Engineer: The target is a DNA endonuclease from Jahgtovirus.

Target sequence: MSQVQTVKVYAEIKGFPNYSVAPDGEVFSINRGRPLKWYRGKGCERPHVTLFNNGVSSKLFVATLVAKAFVPNPKPNVYKYVRYKDGNSANNHWSNLEWCRNQTGSKYGKS

Starting minibinder: QQENAEFFEAVLQAMADMLERGERSAEAKEQVREIYERILRAQLRLNGKEQAEEFEKQYKKIMD

Predicted structure:
């Protein structure tokens, strides 16, 4: 039997030392030892998580966390938004995300 | 667990592509280094030394 053990890749989330993010969009709570559930706000298509640091909670888009961690931004002074290549906000896999200049013709907010 | 080797190779390829498109400029290298360091620190903390050492080896080949 093959015994190849693969461990999940994570990256740190700047400003939130108790959490990490994976390329598939999973946000892991280190203190809880388990992933957070994604949620969508009223009228918002993009999934969020709520992260906690220093007694303050912040609501953050999953796509933004993934893109900042794993998607190189070729023009960070110009490209301030994240878009879904396939238009599907449920697919927050890093390969489906790209940095872009604006959201004209897009339902996605500024990252 | 997800197939981390697949993501690992894809991230390394994206970093290599970025270096080439940026003509290995200081700006392109710094962007790639930031991605690498965030991943490396998380790998050491959550997944241990063995996985982190392989990632570092492949990263050094790309930056070479």
């Amino acid at each position: 039997m093959s015994q190849v053990q693969t461990v999940k890749v994570y990256a740190e989330i700047k400003g939130f030392p108790n959490y990490s993010v994976a390329p598939d969009g999973e946000v892991f709570s280190i203190n809880r030892g388990r992933p957070l559930k994604w949620y969508r706000g009223k009228g918002c298509e993009r999934p969020h998580v709520t992260l906690f640091n220093n007694g303050v909670s912040s609501k953050l888009f999953v796509a933004t966390l993934v893109a900042k961690a794993f998607v190189p931004n070729p023009k960070p002074n110009v490209y301030k938004y994240v878009r879904y290549k396939d238009g599907n906000s449920a697919n927050n896999h890093w390969s489906n995300l790209e940095w872009c200049r604006n959201q004209t013709g897009s339902k996605y907010g500024k990252s | 667990q997800q197939e981390n080797a697949e993501f690992f190779e894809a991230v390394l390829q994206a970093m290599a592509d970025m270096l080439e498109r940026g003509e290995r400029s200081a700006e392109a290298k710094e962007q790639v280094r930031e991605i690498y360091e965030r991943i490396l620190r998380a790998q050491l903390r959550l997944n241990g030394k063995e996985q982190a050492e392989e990632f570092e080896k492949q990263y050094k080949k790309i930056m070479d």

Analyst: The structures here are models, so every effect on binding is a prediction, not a measurement.

Engineer: Does the binder lose affinity with Val11 to Ile and Glu54 to Phe?

Analyst: No, it gains predicted affinity and becomes the incumbent. The starting design has no reliable pose. Now Ile11, in the first helix, grazes the target's Phe70, while Phe54, in the third, rests against its Gln5. Added hydrophobic surface may help, though neither substitution is tested alone.

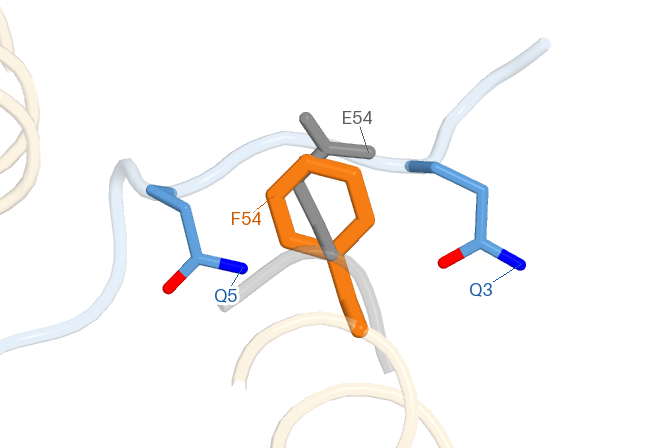
Glu54 to Phe beside the target's Gln3 and Gln5, with the old side chain gray, the new one orange and target residues blue. Dashes in these pictures mark polar contacts in a single prediction; the text follows the consensus of the predictions, so the two can differ.

Engineer: Is Phe8 to Asn with Leu46 to Pro better, worse or the same as the incumbent?

Analyst: Far worse, by prediction. Phe8 packs against the target's Gln5 and Leu46 against its Tyr10, but the variant has no dependable pose. Asparagine removes a hydrophobic ring, and proline may disrupt the second helix.

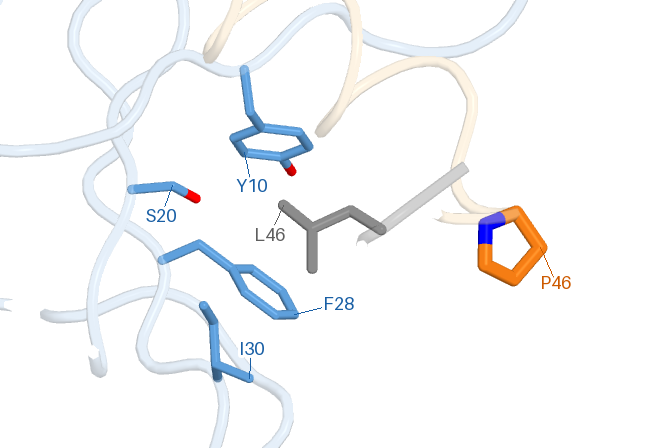
Leu46 to Pro, laid onto the earlier pose, near the target's Tyr10, Ser20, Phe28 and Ile30.

Engineer: Do Phe8 to Leu and Ile35 to Met improve complementarity?

Analyst: Yes, predicted binding improves, and both carry forward. Position 8 moves from the target's Gln5 to its Val9. In the second helix, Ile35 packs only on the target's Pro72, whereas Met35 also reaches Ala69 and Phe70. A flexible, nonpolar chain plausibly suits that patch, although the credit is shared.

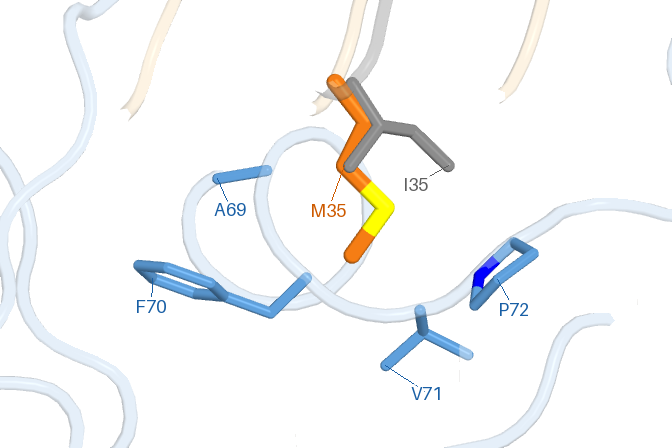
Ile35 to Met beside the target's Ala69, Phe70, Val71 and Pro72.

Engineer: Explain briefly how Gln43 to Tyr changes binding.

Analyst: It sharply erodes predicted binding. Gln43 only brushes the target's Val7 through Tyr10, yet tyrosine leaves no convincing pose. Perhaps a rigid ring cannot fit beside that stretch.

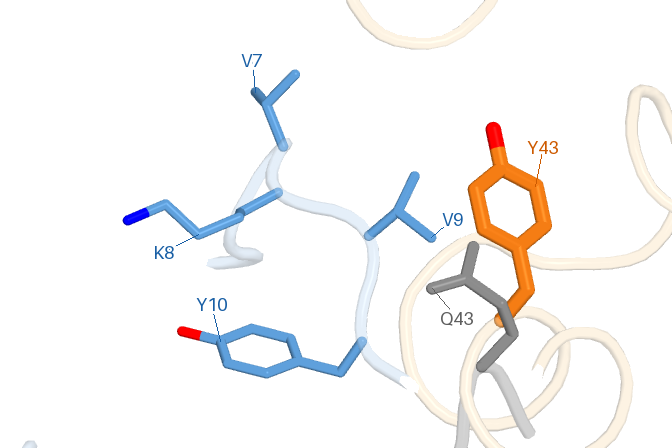
Gln43 to Tyr near the target's Val7, Lys8, Val9 and Tyr10.

Engineer: Before I put Arg38 to Trp and Ala42 to Trp on the order sheet, do they hurt binding?

Analyst: Yes, predicted binding suffers badly. Arg38 lies against the target's Glu12 and hydrogen-bonds to the backbone there and at Lys68. Ala42 nestles against the target's Tyr10 and Ala11. Two tryptophans probably crowd this close approach, and no reliable pose remains.

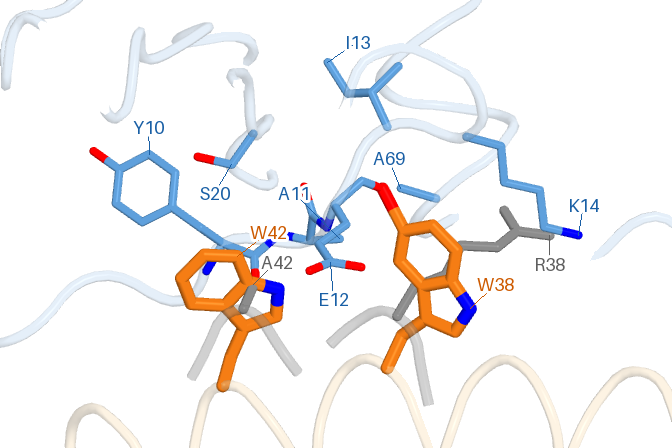
Arg38 to Trp and Ala42 to Trp near the target's Tyr10 through Lys14, Ser20 and Ala69.

Engineer: Determine whether binding rises after Met35 to Gln and Ala42 to Leu.

Analyst: No, predicted binding falls steeply, and the pose becomes uncertain. Glutamine brings a polar amide to the target's nonpolar Ala69, Phe70 and Pro72, while leucine adds bulk where alanine meets its Tyr10 and Ala11. Either could be responsible.

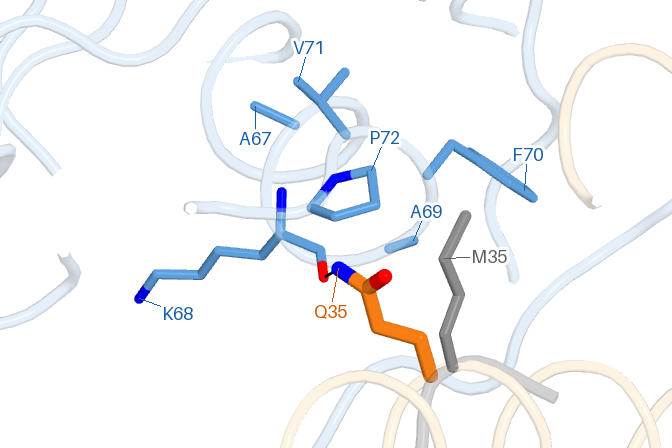
Met35 to Gln beside the target's Ala67 through Pro72.

Engineer: Do Ala5 to Asn and Met35 to Tyr cost affinity?

Analyst: Yes, much of the predicted affinity is lost, along with a credible pose. Ala5 packs on the target's Thr6 and hydrogen-bonds to it through its backbone. Asparagine is less favorable in a helix, and tyrosine may be too stiff for methionine's patch.

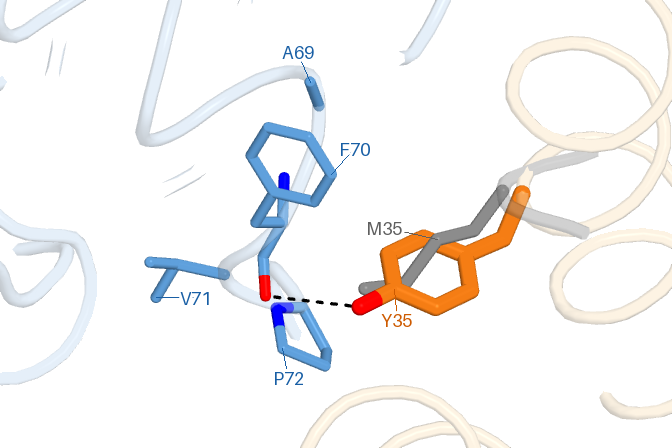
Met35 to Tyr beside the target's Ala69, Phe70, Val71 and Pro72.

Engineer: How does Leu46 to Glu compare with the incumbent?

Analyst: Worse, in the prediction. Leu46 sits against the target's Tyr10, Phe28 and Ile30. Glutamate keeps Tyr10 and hydrogen-bonds to the target's Ser20, but gives up the other two. The new bond apparently cannot repay the lost hydrophobic packing.

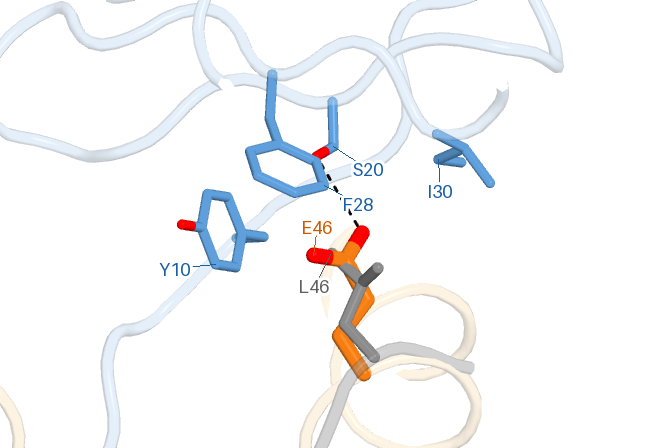
Leu46 to Glu among the target's Tyr10, Ser20, Phe28 and Ile30.

Engineer: Does Arg45 to Phe make a better fit?

Analyst: No, modeled binding worsens. Both side chains pack on the target's Ile30, but only arginine hydrogen-bonds to the backbone of its Pro17. The binder's neighboring Leu46 also loses touch with Ile30. A hydrogen-bond donor seems useful here.

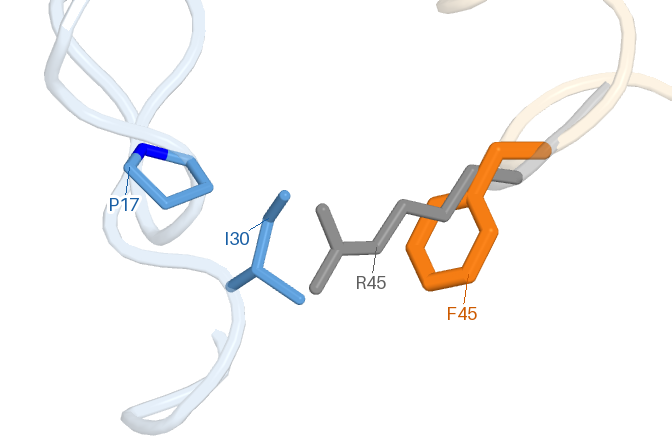
Arg45 to Phe near the target's Pro17 and Ile30.

Engineer: What do Gln1 to Ala and Arg41 to Glu do to binding?

Analyst: They erode it, in the models. At the binder's tip, Ala1 packs on the target's Thr6, which glutamine only skims. But Arg41 forms a salt bridge with the target's Glu12, and glutamate puts like charges together. That repulsion is the likelier cause.

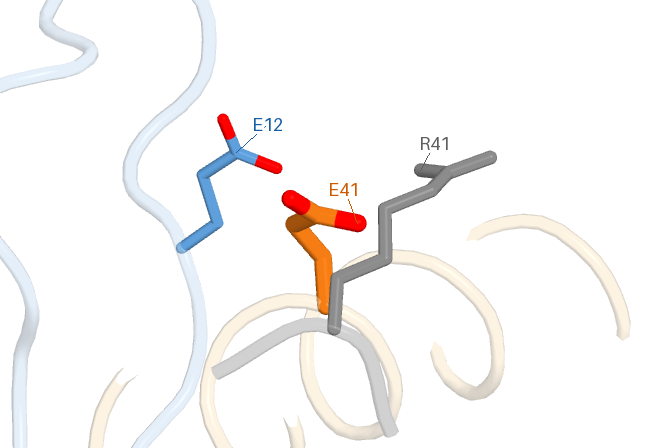
Arg41 to Glu beside the target's Glu12.

Engineer: Before I order Asn4 to Val with Met35 to Phe, does the pair hurt?

Analyst: Yes, predicted binding suffers heavily, with no settled pose. Asn4 lies along the target's Thr6, Val7 and Lys8, and branched valine may suit the helix poorly. Phenylalanine stays nonpolar at 35, so shape may matter there too, though this step cannot separate the two.

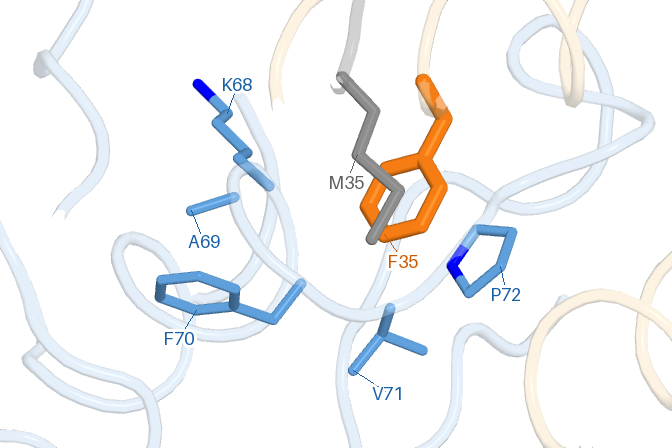
Met35 to Phe beside the target's Lys68 through Pro72.

Engineer: Does binding rise after Arg41 to Leu and Gln51 to Phe?

Analyst: No, it is predicted to fall. Leu41 still touches the target's Glu12 but cannot form the salt bridge. Phe51 adds the target's Val4 to an existing Val7 contact, yet loses a hydrogen bond to its Gln5 backbone. Extra packing seems a poor trade for those polar links.

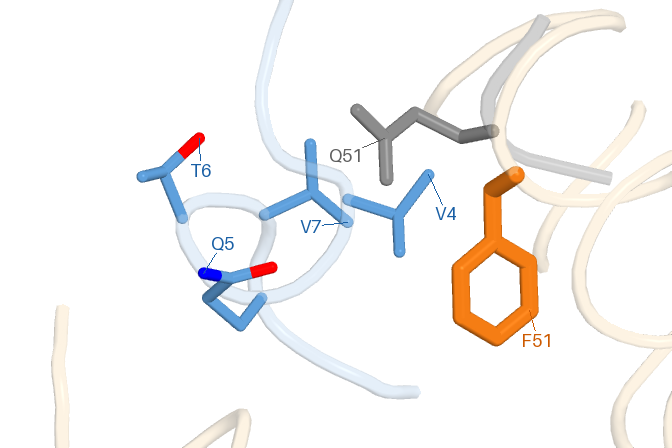
Gln51 to Phe near the target's Val4, Gln5, Thr6 and Val7.

Engineer: Is affinity lost with Ala42 to Asp and Leu46 to Arg?

Analyst: Yes, the predicted loss is large, and no trustworthy pose emerges. Both place charges where nonpolar side chains pack: 42 against the target's Tyr10 and Ala11, and 46 against its Tyr10, Phe28 and Ile30. Burying those charges is probably costly.

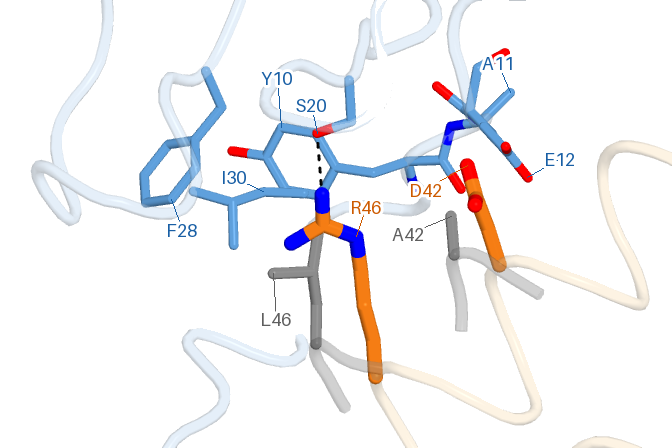
Ala42 to Asp and Leu46 to Arg near the target's Tyr10, Ala11, Glu12, Ser20, Phe28 and Ile30.

Engineer: Is Arg24 to Tyr better, worse or the same?

Analyst: Far better, by prediction, making it the incumbent. Arg24, in the loop between the first two helices, has no lasting target contact. Tyrosine packs on the target's Pro74, and aromatic rings often pair well with proline, so it may anchor the loop. The binder's Phe7 also picks up the target's Val9 and Phe70.

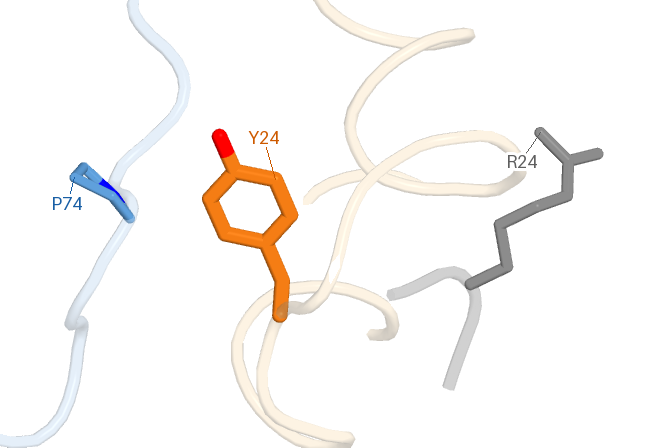
Arg24 to Tyr beside the target's Pro74, with the old binder laid onto the new pose.

Engineer: Do Ile39 to Thr and Gln43 to Asn improve complementarity?

Analyst: No, predicted binding worsens greatly. Ile39 packs on the target's Ala11 and Phe70, while Gln43 meets its Val9 and hydrogen-bonds to its Tyr10 backbone. Both replacements manage only glancing contacts, probably because they are smaller and, at 39, more polar.

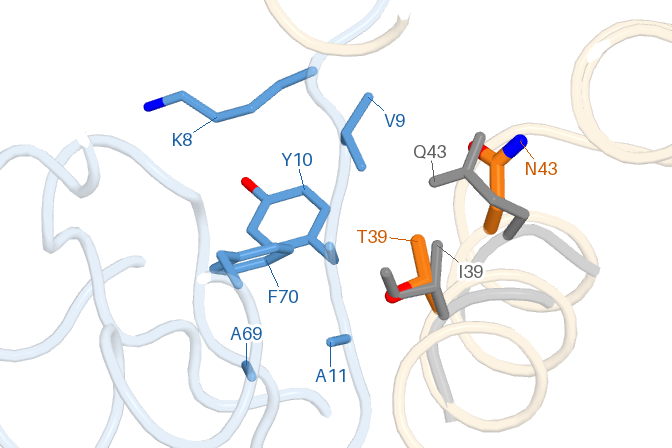
Ile39 to Thr and Gln43 to Asn near the target's Lys8 through Ala11, Ala69 and Phe70.

Engineer: How do Ala5 to Gln and Gln43 to Leu change binding?

Analyst: They boost predicted binding, and both are kept. Their own contacts don't explain it: position 5 leaves the target's Thr6, and Leu43 gives up the hydrogen bond and merely grazes its Val9. However, the pose shifts, bringing the binder's Ile11 onto the target's Trp94 and the binder's Ala14 onto Pro72 and Trp94. That packing may supply the gain.

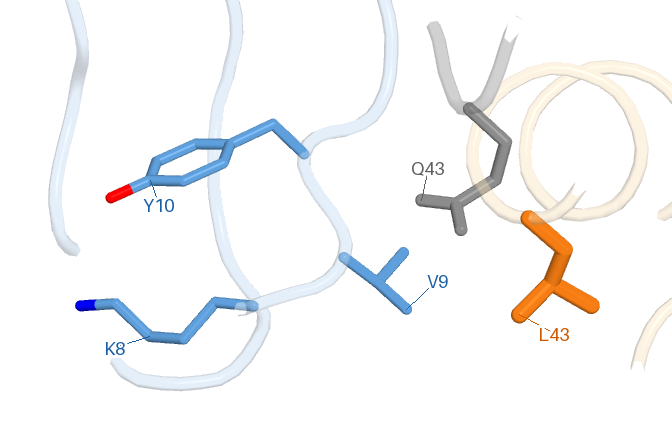
Gln43 to Leu near the target's Lys8, Val9 and Tyr10.

Engineer: Before I order Met18 to Trp and Ala28 to Leu, do they hurt binding?

Analyst: Yes, predicted binding suffers severely. Trp18 keeps the target's Pro72 and gains Val71 and Trp94, but leaves Pro74. Leu28 touches Pro74, as alanine does. Meanwhile the binder's Tyr24 and Ser25 lose their hold on that proline, suggesting that the added bulk pries the loop away.

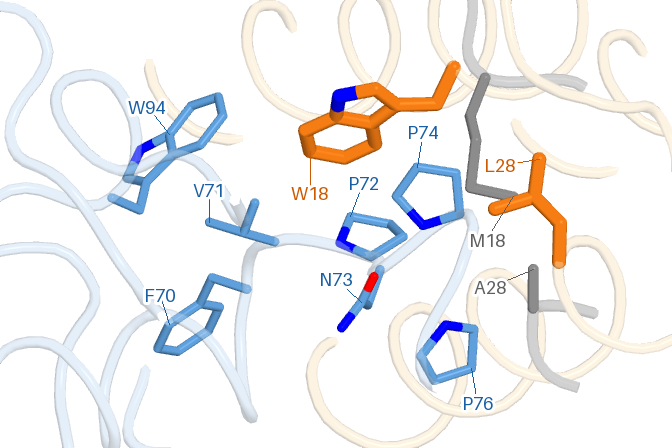
Met18 to Trp and Ala28 to Leu near the target's Phe70 through Pro74, Pro76 and Trp94.

Engineer: Which design is best overall?

Analyst: The incumbent from the Ala5 to Gln and Gln43 to Leu step. It also carries Leu8, Ile11, Tyr24, Met35 and Phe54, and is predicted to bind far better than the start, with a confidently modeled interface.

Final sequence: QQENQEFLEAILQAMADMLERGEYSAEAKEQVREMYERILRALLRLNGKEQAEFFEKQYKKIMD

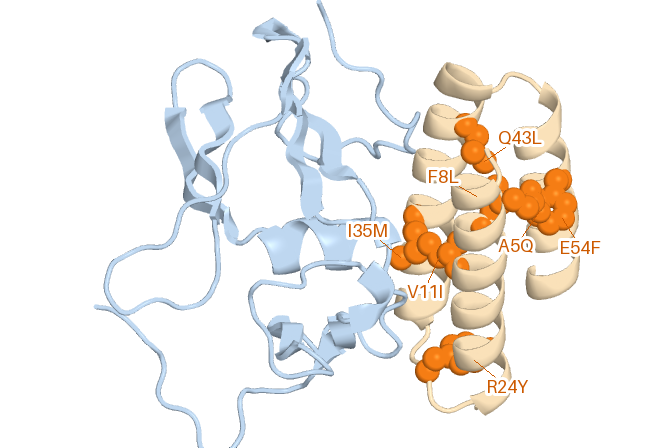
The final complex, with the target pale blue, the binder pale orange and side chains that differ from the start as orange spheres.

Engineer: What does this target want from a binder?

Analyst: The predictions favor nonpolar cover for the target's Phe70, Pro72 and Trp94, supplied by the binder's Phe7, Ile11, Ala14, Met18, Ile39 and flexible Met35. They favor an aromatic at binder position 24 against the target's Pro74, with Ser25 and Gln31 hydrogen-bonding to that target loop's backbone. Arginines at 41 and 45 pair with the target's Glu12, and Leu46 ends up against its Val7 and Val9.

They disfavor tyrosine at 43, glutamate at 46 and phenylalanine at 45. On the weaker evidence of paired substitutions, they also argue against losing the positive charge at 41, rings or polar groups at 35, anything larger than alanine at 42, and added bulk at 18 and 28.